# Nanobody mutations against a Bacillus manliponensis LytTR-type protein

The target was the HTH LytTR-type domain-containing protein of Bacillus manliponensis.

Target sequence: MTLFIAEEKLIIYRKSQINVIPVNEIIFIEKSNKDTLIHTRNKNFSVNYTLKDLELKLPSNFIRCHRSFIINMNLIFEMRNLNENCYSIQFNNCKKDALFNKDNIRKISYLQCLKN

Starting nanobody: QVQLVESGGGLVQAEGSLRLSCLVSGDTSGLYNMGWYRQAPGKQREFVARIYGGGSTIYADSVRGRFTISKDNSKKTLYLQMGSLQPEDTAVYYCRLLDNDDYWGQGTQVTVSS

Co-folded model of the target and the binder:
């Protein structure tokens, strides 16, 4: 499996197929046991790359916000308080949510006015 | 059509334990993003615990260390192991599945007596 970004697309070259995923359709990415799940609105894609590997390849609007999640900050609809350490991130037109460790709030450029 | 059915509630003495189960039936993409919520009389429904597709778990501060969420994908069942129960844990406990749609169970009553 080879994974790279070209012309605003995430390309997943597999033995039997090539997946072409527009980067702006990626909502969030989640660690899943041995693999990593890339979530889009319509379909999930399992890859054998780590969140660290994907963080290095993805554009800057993809934020490593939790040890198990990378989110597309351009698609955040709401950040709901779960406990003292975490938000649940709601996304536009998506029922699935992701975890956001509050220590990472400074990584969200348009929220920089929020004081520690 | 997805349905969620909770069971395992009941009356228990303080410091006791209960295990709640939530059976998921119908056509789902899997036991992906699930959780437990509770509602005490006269209060709003509150978050208790969530489990994500990758096994990540998160707990409300009031239950951390006492409750454990888990799932069994082969049985299509979500669990909540509740230990060291206190009277303030008395509530109706609801199972929730977040997939392309938001599904709730009908709830199971947990009553903790002193």
């Amino acid at each position: 499996m080879t994974l790279f970004i070209a012309e605003e697309k995430l390309i997943i070259y597999r033995k039997s197929q090539i997946n072409v995923i527009p980067v702006n359709e990626i909502i969030f990415i989640e660690k899943s046991n041995k693999d990593t799940l890339i979530h889009t609105r319509n379909k999930n894609f399992s890859v054998n790359y780590t969140l660290k590997d994907l963080e290095l390849k993805l554009p800057s609007n993809f934020i490593r916000c939790h040890r198990s999640f990378i989110i597309n900050m351009n698609l955040i609809f709401e950040m709901r308080n779960l406990n003292e350490n975490c938000y649940s991130i709601q996304f536009n037109n998506c029922k699935k949510d992701a975890l956001f460790n509050k220590d990472n709030i400074r990584k969200i450029s348009y929220l920089q006015c929020l004081k520690n | 059509q997805v349905q969620l059915v909770e069971s395992g509630g009941g009356l228990v003495q303080a410091e006791g334990s209960l295990r709640l189960s939530c059976l998921v039936s119908g056509d789902t993409s899997g036991l992906y993003n699930m959780g437990w919520y509770r509602q005490a009389p006269g209060k709003q429904r509150e978050f208790v615990a969530r489990i994500y597709g990758g096994g990540s778990t998160i707990y409300a501060d009031s239950v951390r260390g006492r409750f454990t969420i888990s799932k069994d994908n082969s049985k299509k069942t979500l669990y909540l192991q509740m230990g060291s129960l206190q009277p303030e844990d008395t509530a109706v406990y609801y199972c929730r599945l977040l997939d392309n749609d938001d599904y709730w169970g009908q709830g199971t009553q947990v009553t903790v007596s002193s």

All structures and binding outcomes were computed predictions, not measurements.

## Y32D and I58Q

The starting nanobody, the initial template, received Y to D at position 32 and I to Q at position 58. In CDR1, Y32 had no stable contact; in CDR2, I58 lay against target L82, N83, C86 and L99. Predicted affinity decreased sharply. D32 sat near the like-charged target E30, while Q58 hydrogen-bonded to target N83 but lost L82. Repulsion, a polar group on a hydrophobic patch, or both may have been responsible.

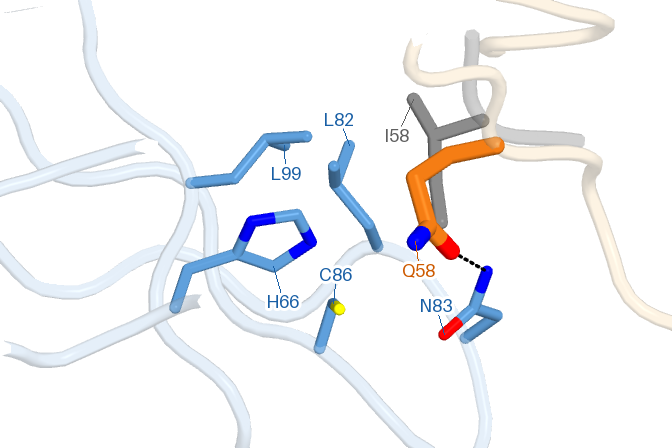
I58Q beside target L82, N83, C86 and L99, with the old side chain gray, the new orange and target residues blue. Each close-up shows one of several predicted models, with close polar atoms joined by dashes; only those that persist from model to model count as bonds in the text.

## Y52G and G54A

This CDR2 mutant combined Y to G at position 52 with G to A at position 54. Y52 had contacted target F69, D97 and L99, hydrogen-bonding to D97; G54 had grazed target residues 30–33. The mutant ranked far lower. No reliable pose emerged, possibly because the aromatic ring was gone.

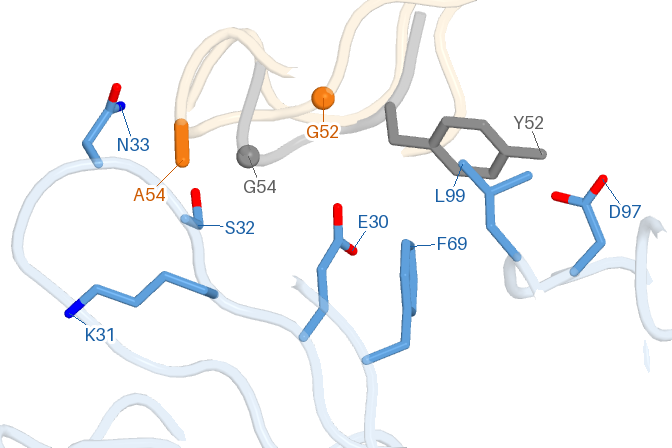
Y52G and G54A with target E30, F69, D97 and L99.

## G54D

Made alone, G to D at position 54 replaced the glycine skimming target residues 30–33. Predicted binding was greatly reduced. The complex could not be modelled confidently; this template may have accommodated an acid poorly near target E30.

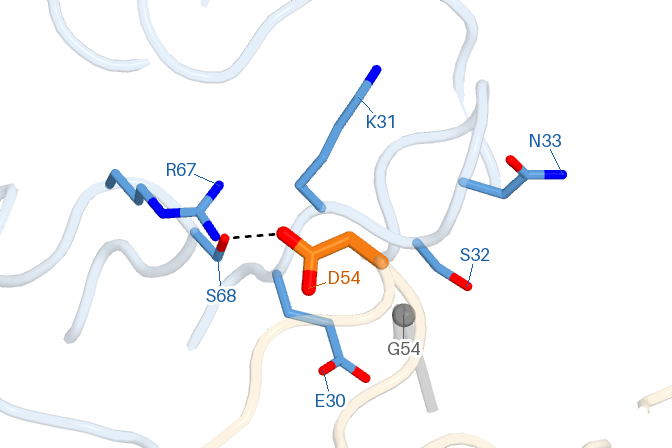
G54D among target E30, K31, S32 and N33.

## N33D and S56R

The mutations N to D at position 33 (CDR1) and S to R at position 56 (CDR2) replaced hydrogen-bond partners of target D97 and S68, respectively. The pair was predicted to be neutral. R56 retained the bond and packed against target residues 66–68 and L99. However, it approached target R67, and D33 approached target E30 and D97, so repulsion may have offset the added packing.

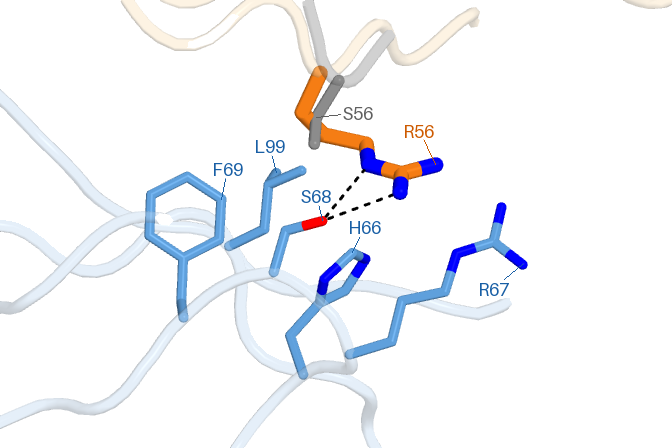
S56R with target H66, R67, S68 and L99.

## N33Q, S56I and L98Q

This mutant carried N to Q at position 33, S to I at position 56 and L to Q at position 98. Binder N33 and S56 had bonded to target D97 and S68, while L98 in CDR3 had brushed target K95 and D97. It ranked higher and became the template. Q33 lay against target K96 and bonded to the D97 backbone, I56 met target H66, and Q98 bonded to target D97 and the K95 backbone. Long, uncharged amides plausibly suited this charged loop, although no mutation was tested separately.

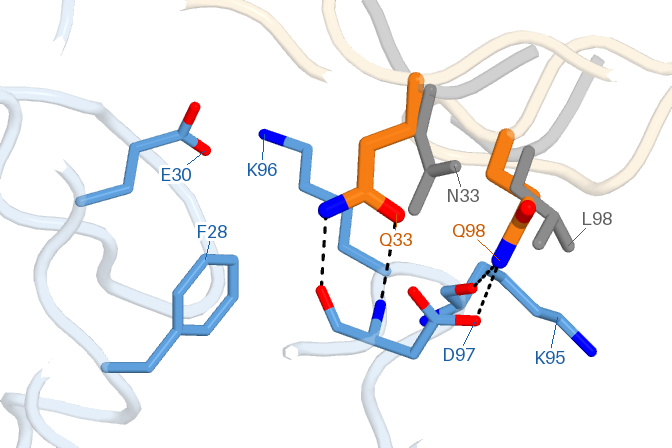
N33Q and L98Q beside target K95, K96 and D97.

## G54D and D101G

Next, G to D at position 54 accompanied D to G at position 101. The G54 backbone had bonded to target E30, and D101 in CDR3 had scarcely reached target K95. Predicted binding was essentially unchanged. D54 rested on target K31, and Y52 lost its packing against target D97. The new template or the removal of another acid may have made D54 tolerable.

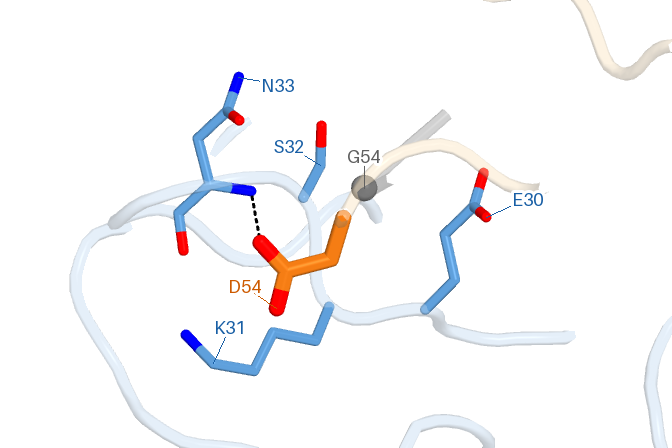
G54D with target residues E30 to N33.

## Y52R, G54F and D102Q

The mutations were Y to R at position 52, G to F at position 54 and D to Q at position 102. Y52 had engaged target F69, D97 and L99, G54 had bonded to target E30, and D102 in CDR3 had grazed target K95. The combination was predicted to be strongly deleterious. Its pose was uncertain, leaving the lost tyrosine and crowding at position 54 as possible causes.

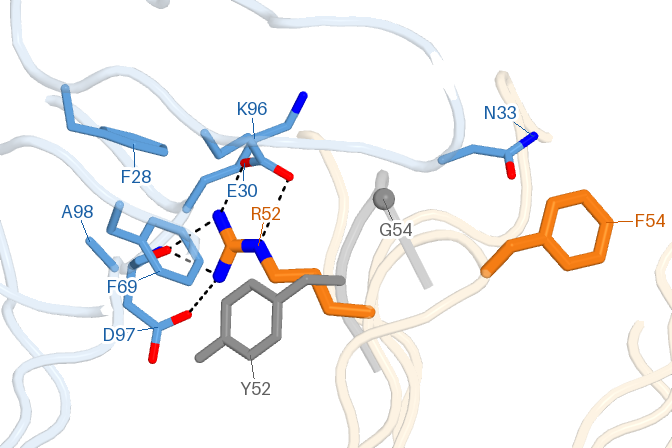
Y52R and G54F near target E30, F69 and D97.

## G53A

In CDR2, G to A at position 53 added a methyl group to a residue whose backbone bonded to target E30. Predicted affinity increased, and the mutation was carried forward. A53 kept that bond and also packed against target E30, while G54 gained a backbone bond with target K31. The methyl may have filled a small gap or steadied the loop.

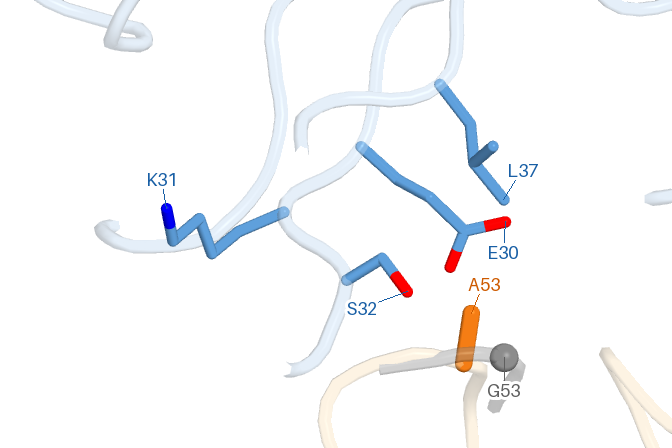
G53A beside target E30, K31, S32 and L37.

## G54D and D102Y

Here G to D at position 54 was paired with D to Y at position 102. G54 had bonded to the target K31 backbone, and D102 had lightly touched target K95. The mutant ranked much lower than the template. D54 added contacts with target K31, S32 and S68, and Y102 leaned on target K95, but A53 lost its bond to target E30. The aspartate may have displaced CDR2, despite the extra contacts.

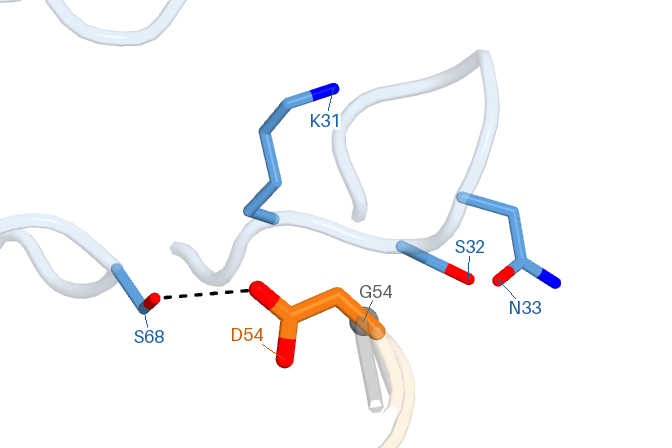
G54D with target K31, S32, N33 and S68.

## D102G

The mutation D to G at position 102 removed a side chain in marginal contact with target K95. It was predicted to be neutral. G102 remained peripheral, suggesting that the acid contributed little. Elsewhere, the backbone bond to target E30 shifted from A53 to G54.

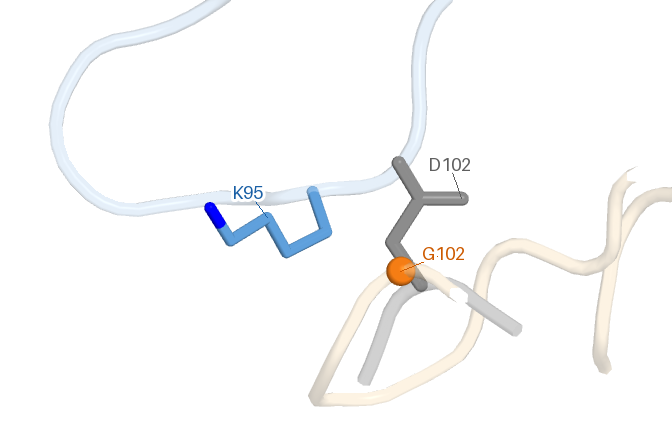
D102G near target K95.

## N100W

In CDR3, N to W at position 100 enlarged a residue that had just reached target K95. Predicted affinity stayed about level. W100 spread over target N42, K43 and N44, a polar surface that perhaps offered an aromatic ring little reward.

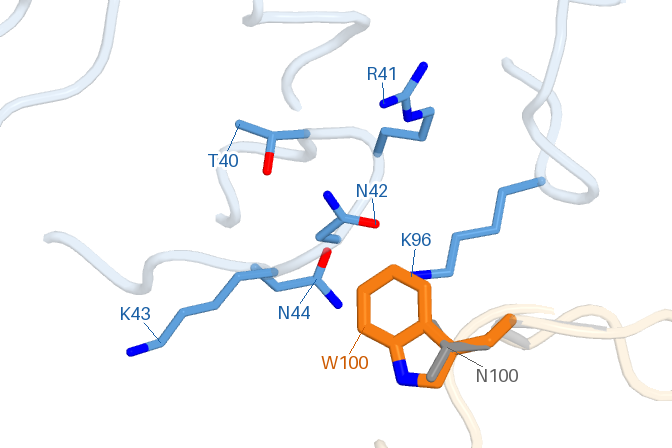
N100W beside target N42, K43 and N44.

## R50H, A53P and D99S

This mutant combined R to H at position 50, A to P at position 53 and D to S at position 99. R50 in CDR2 had formed a salt bridge with target D97, A53 had engaged target E30, and D99 in CDR3 had skimmed target K95 and K96. The ranking hardly moved. The salt bridge disappeared, and P53 touched target E30 without a hydrogen bond. New packing of binder L31 against target L37 and N44 may have compensated.

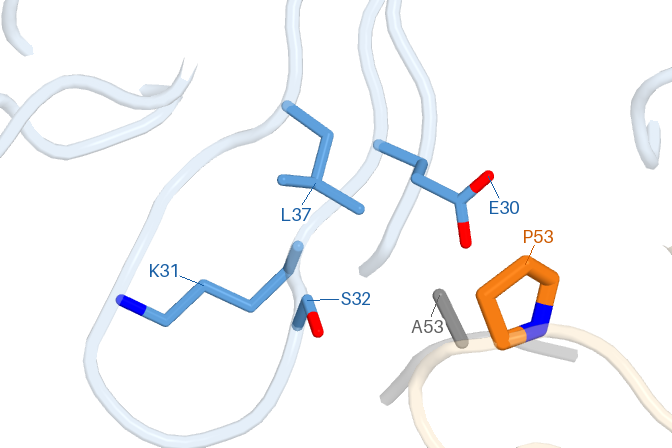
A53P with target E30, K31, S32 and L37.

## T28I and N100H

The mutations T to I at position 28 and N to H at position 100 altered a CDR1 residue without stable contacts and a CDR3 residue grazing target K95. Predicted binding was improved, making this the template. I28 stayed off the interface, and H100 only brushed target R41, N42 and K95. Binder L31 settled against target L37, H39 and N44, while Y32 left target L37 and A53 left target E30. A CDR1 shift may have helped, but the contacts did not clearly explain the gain.

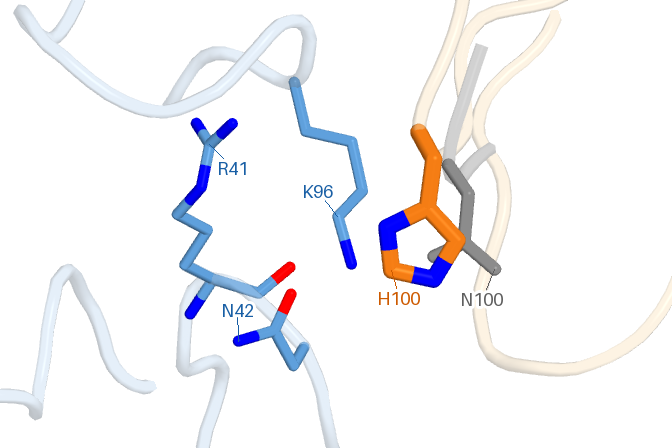
N100H near target R41, N42 and K96.

## Y52G

On its own, Y to G at position 52 removed the ring contacting target F69, D97 and L99. Predicted affinity decreased. G52 merely grazed target E30, while R50 gained contacts with target L99 and the D97 backbone, apparently without fully replacing the tyrosine.

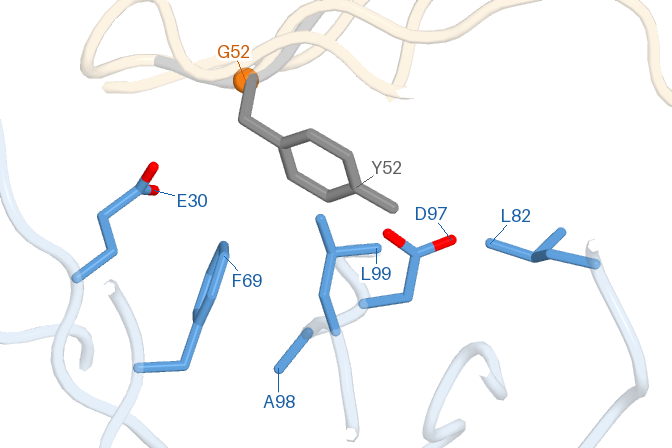
Y52G with target E30, F69, D97 and L99.

## G30F, Y52R and I58L

This mutant carried G to F at position 30, Y to R at position 52 and I to L at position 58. G30 in CDR1 had brushed target N44, Y52 had engaged target F69, D97 and L99, and I58 had covered target L82, C86 and L99. It ranked far lower. No dependable pose was found, consistent with a need for the tyrosine, though the other mutations could have contributed.

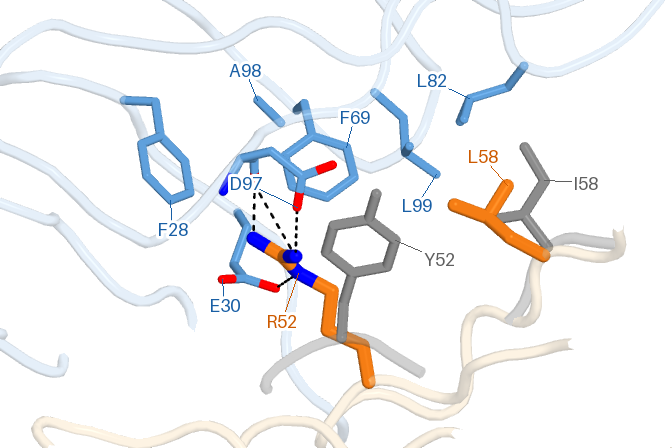
Y52R and I58L among target F69, L82, D97 and L99.

## D99Y

The mutation D to Y at position 99 replaced a residue lightly touching target K95 and K96. Predicted binding was about unchanged. Y99 remained equally marginal, which probably limited its effect, although binder L31 lost a backbone bond to target K96.

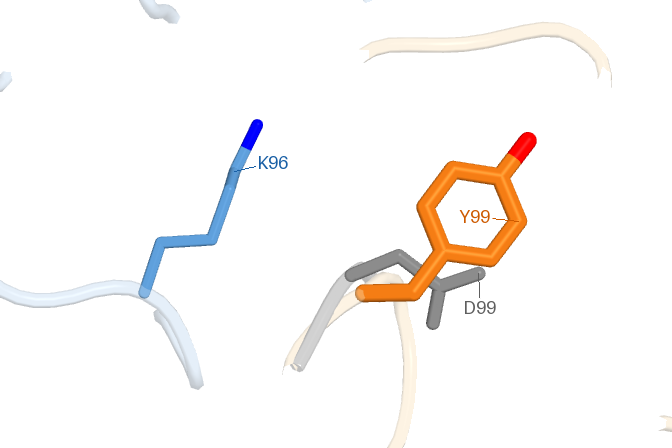
D99Y near target K96.

## Final design and target preferences

The best design carried T28I, N33Q, G53A, S56I, L98Q and N100H. It ranked far higher than the starting nanobody, with a confidently predicted interface.

Final sequence: QVQLVESGGGLVQAEGSLRLSCLVSGDISGLYQMGWYRQAPGKQREFVARIYAGGITIYADSVRGRFTISKDNSKKTLYLQMGSLQPEDTAVYYCRLQDHDDYWGQGTQVTVSS

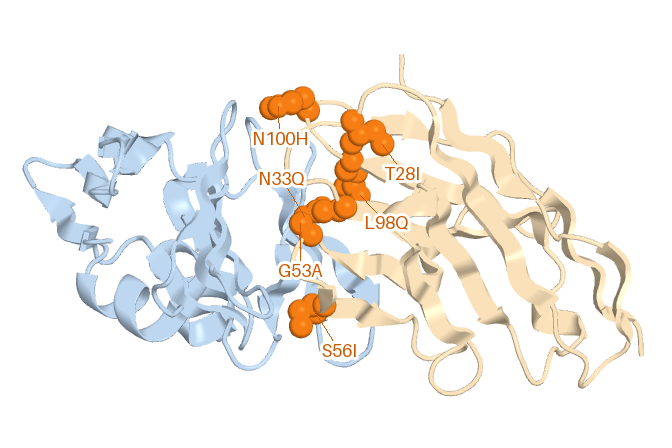
The final complex, with the target pale blue, the binder pale orange and mutated side chains as orange spheres.

The predictions favored a CDR2 with tyrosine at position 52 against target F69, D97 and L99, alanine at 53 and glycine at 54. With less certainty, because mutations were combined, they favored hydrophobic isoleucines at 56 and 58, the latter on target L82, C86 and L99, and neutral hydrogen-bonding glutamines at 33 and 98 along target residues 95–97. Binder L31 supplied further packing, R50 paired with target D97, and F47, Y59 and D61 met target residues 82–84.

The predictions argued against replacing Y52 or enlarging G54, where aspartate was at best tolerated. Mutants placing acids near target E30 or D97 never ranked higher, and large aromatic residues at peripheral positions 99 and 100 brought no predicted gain.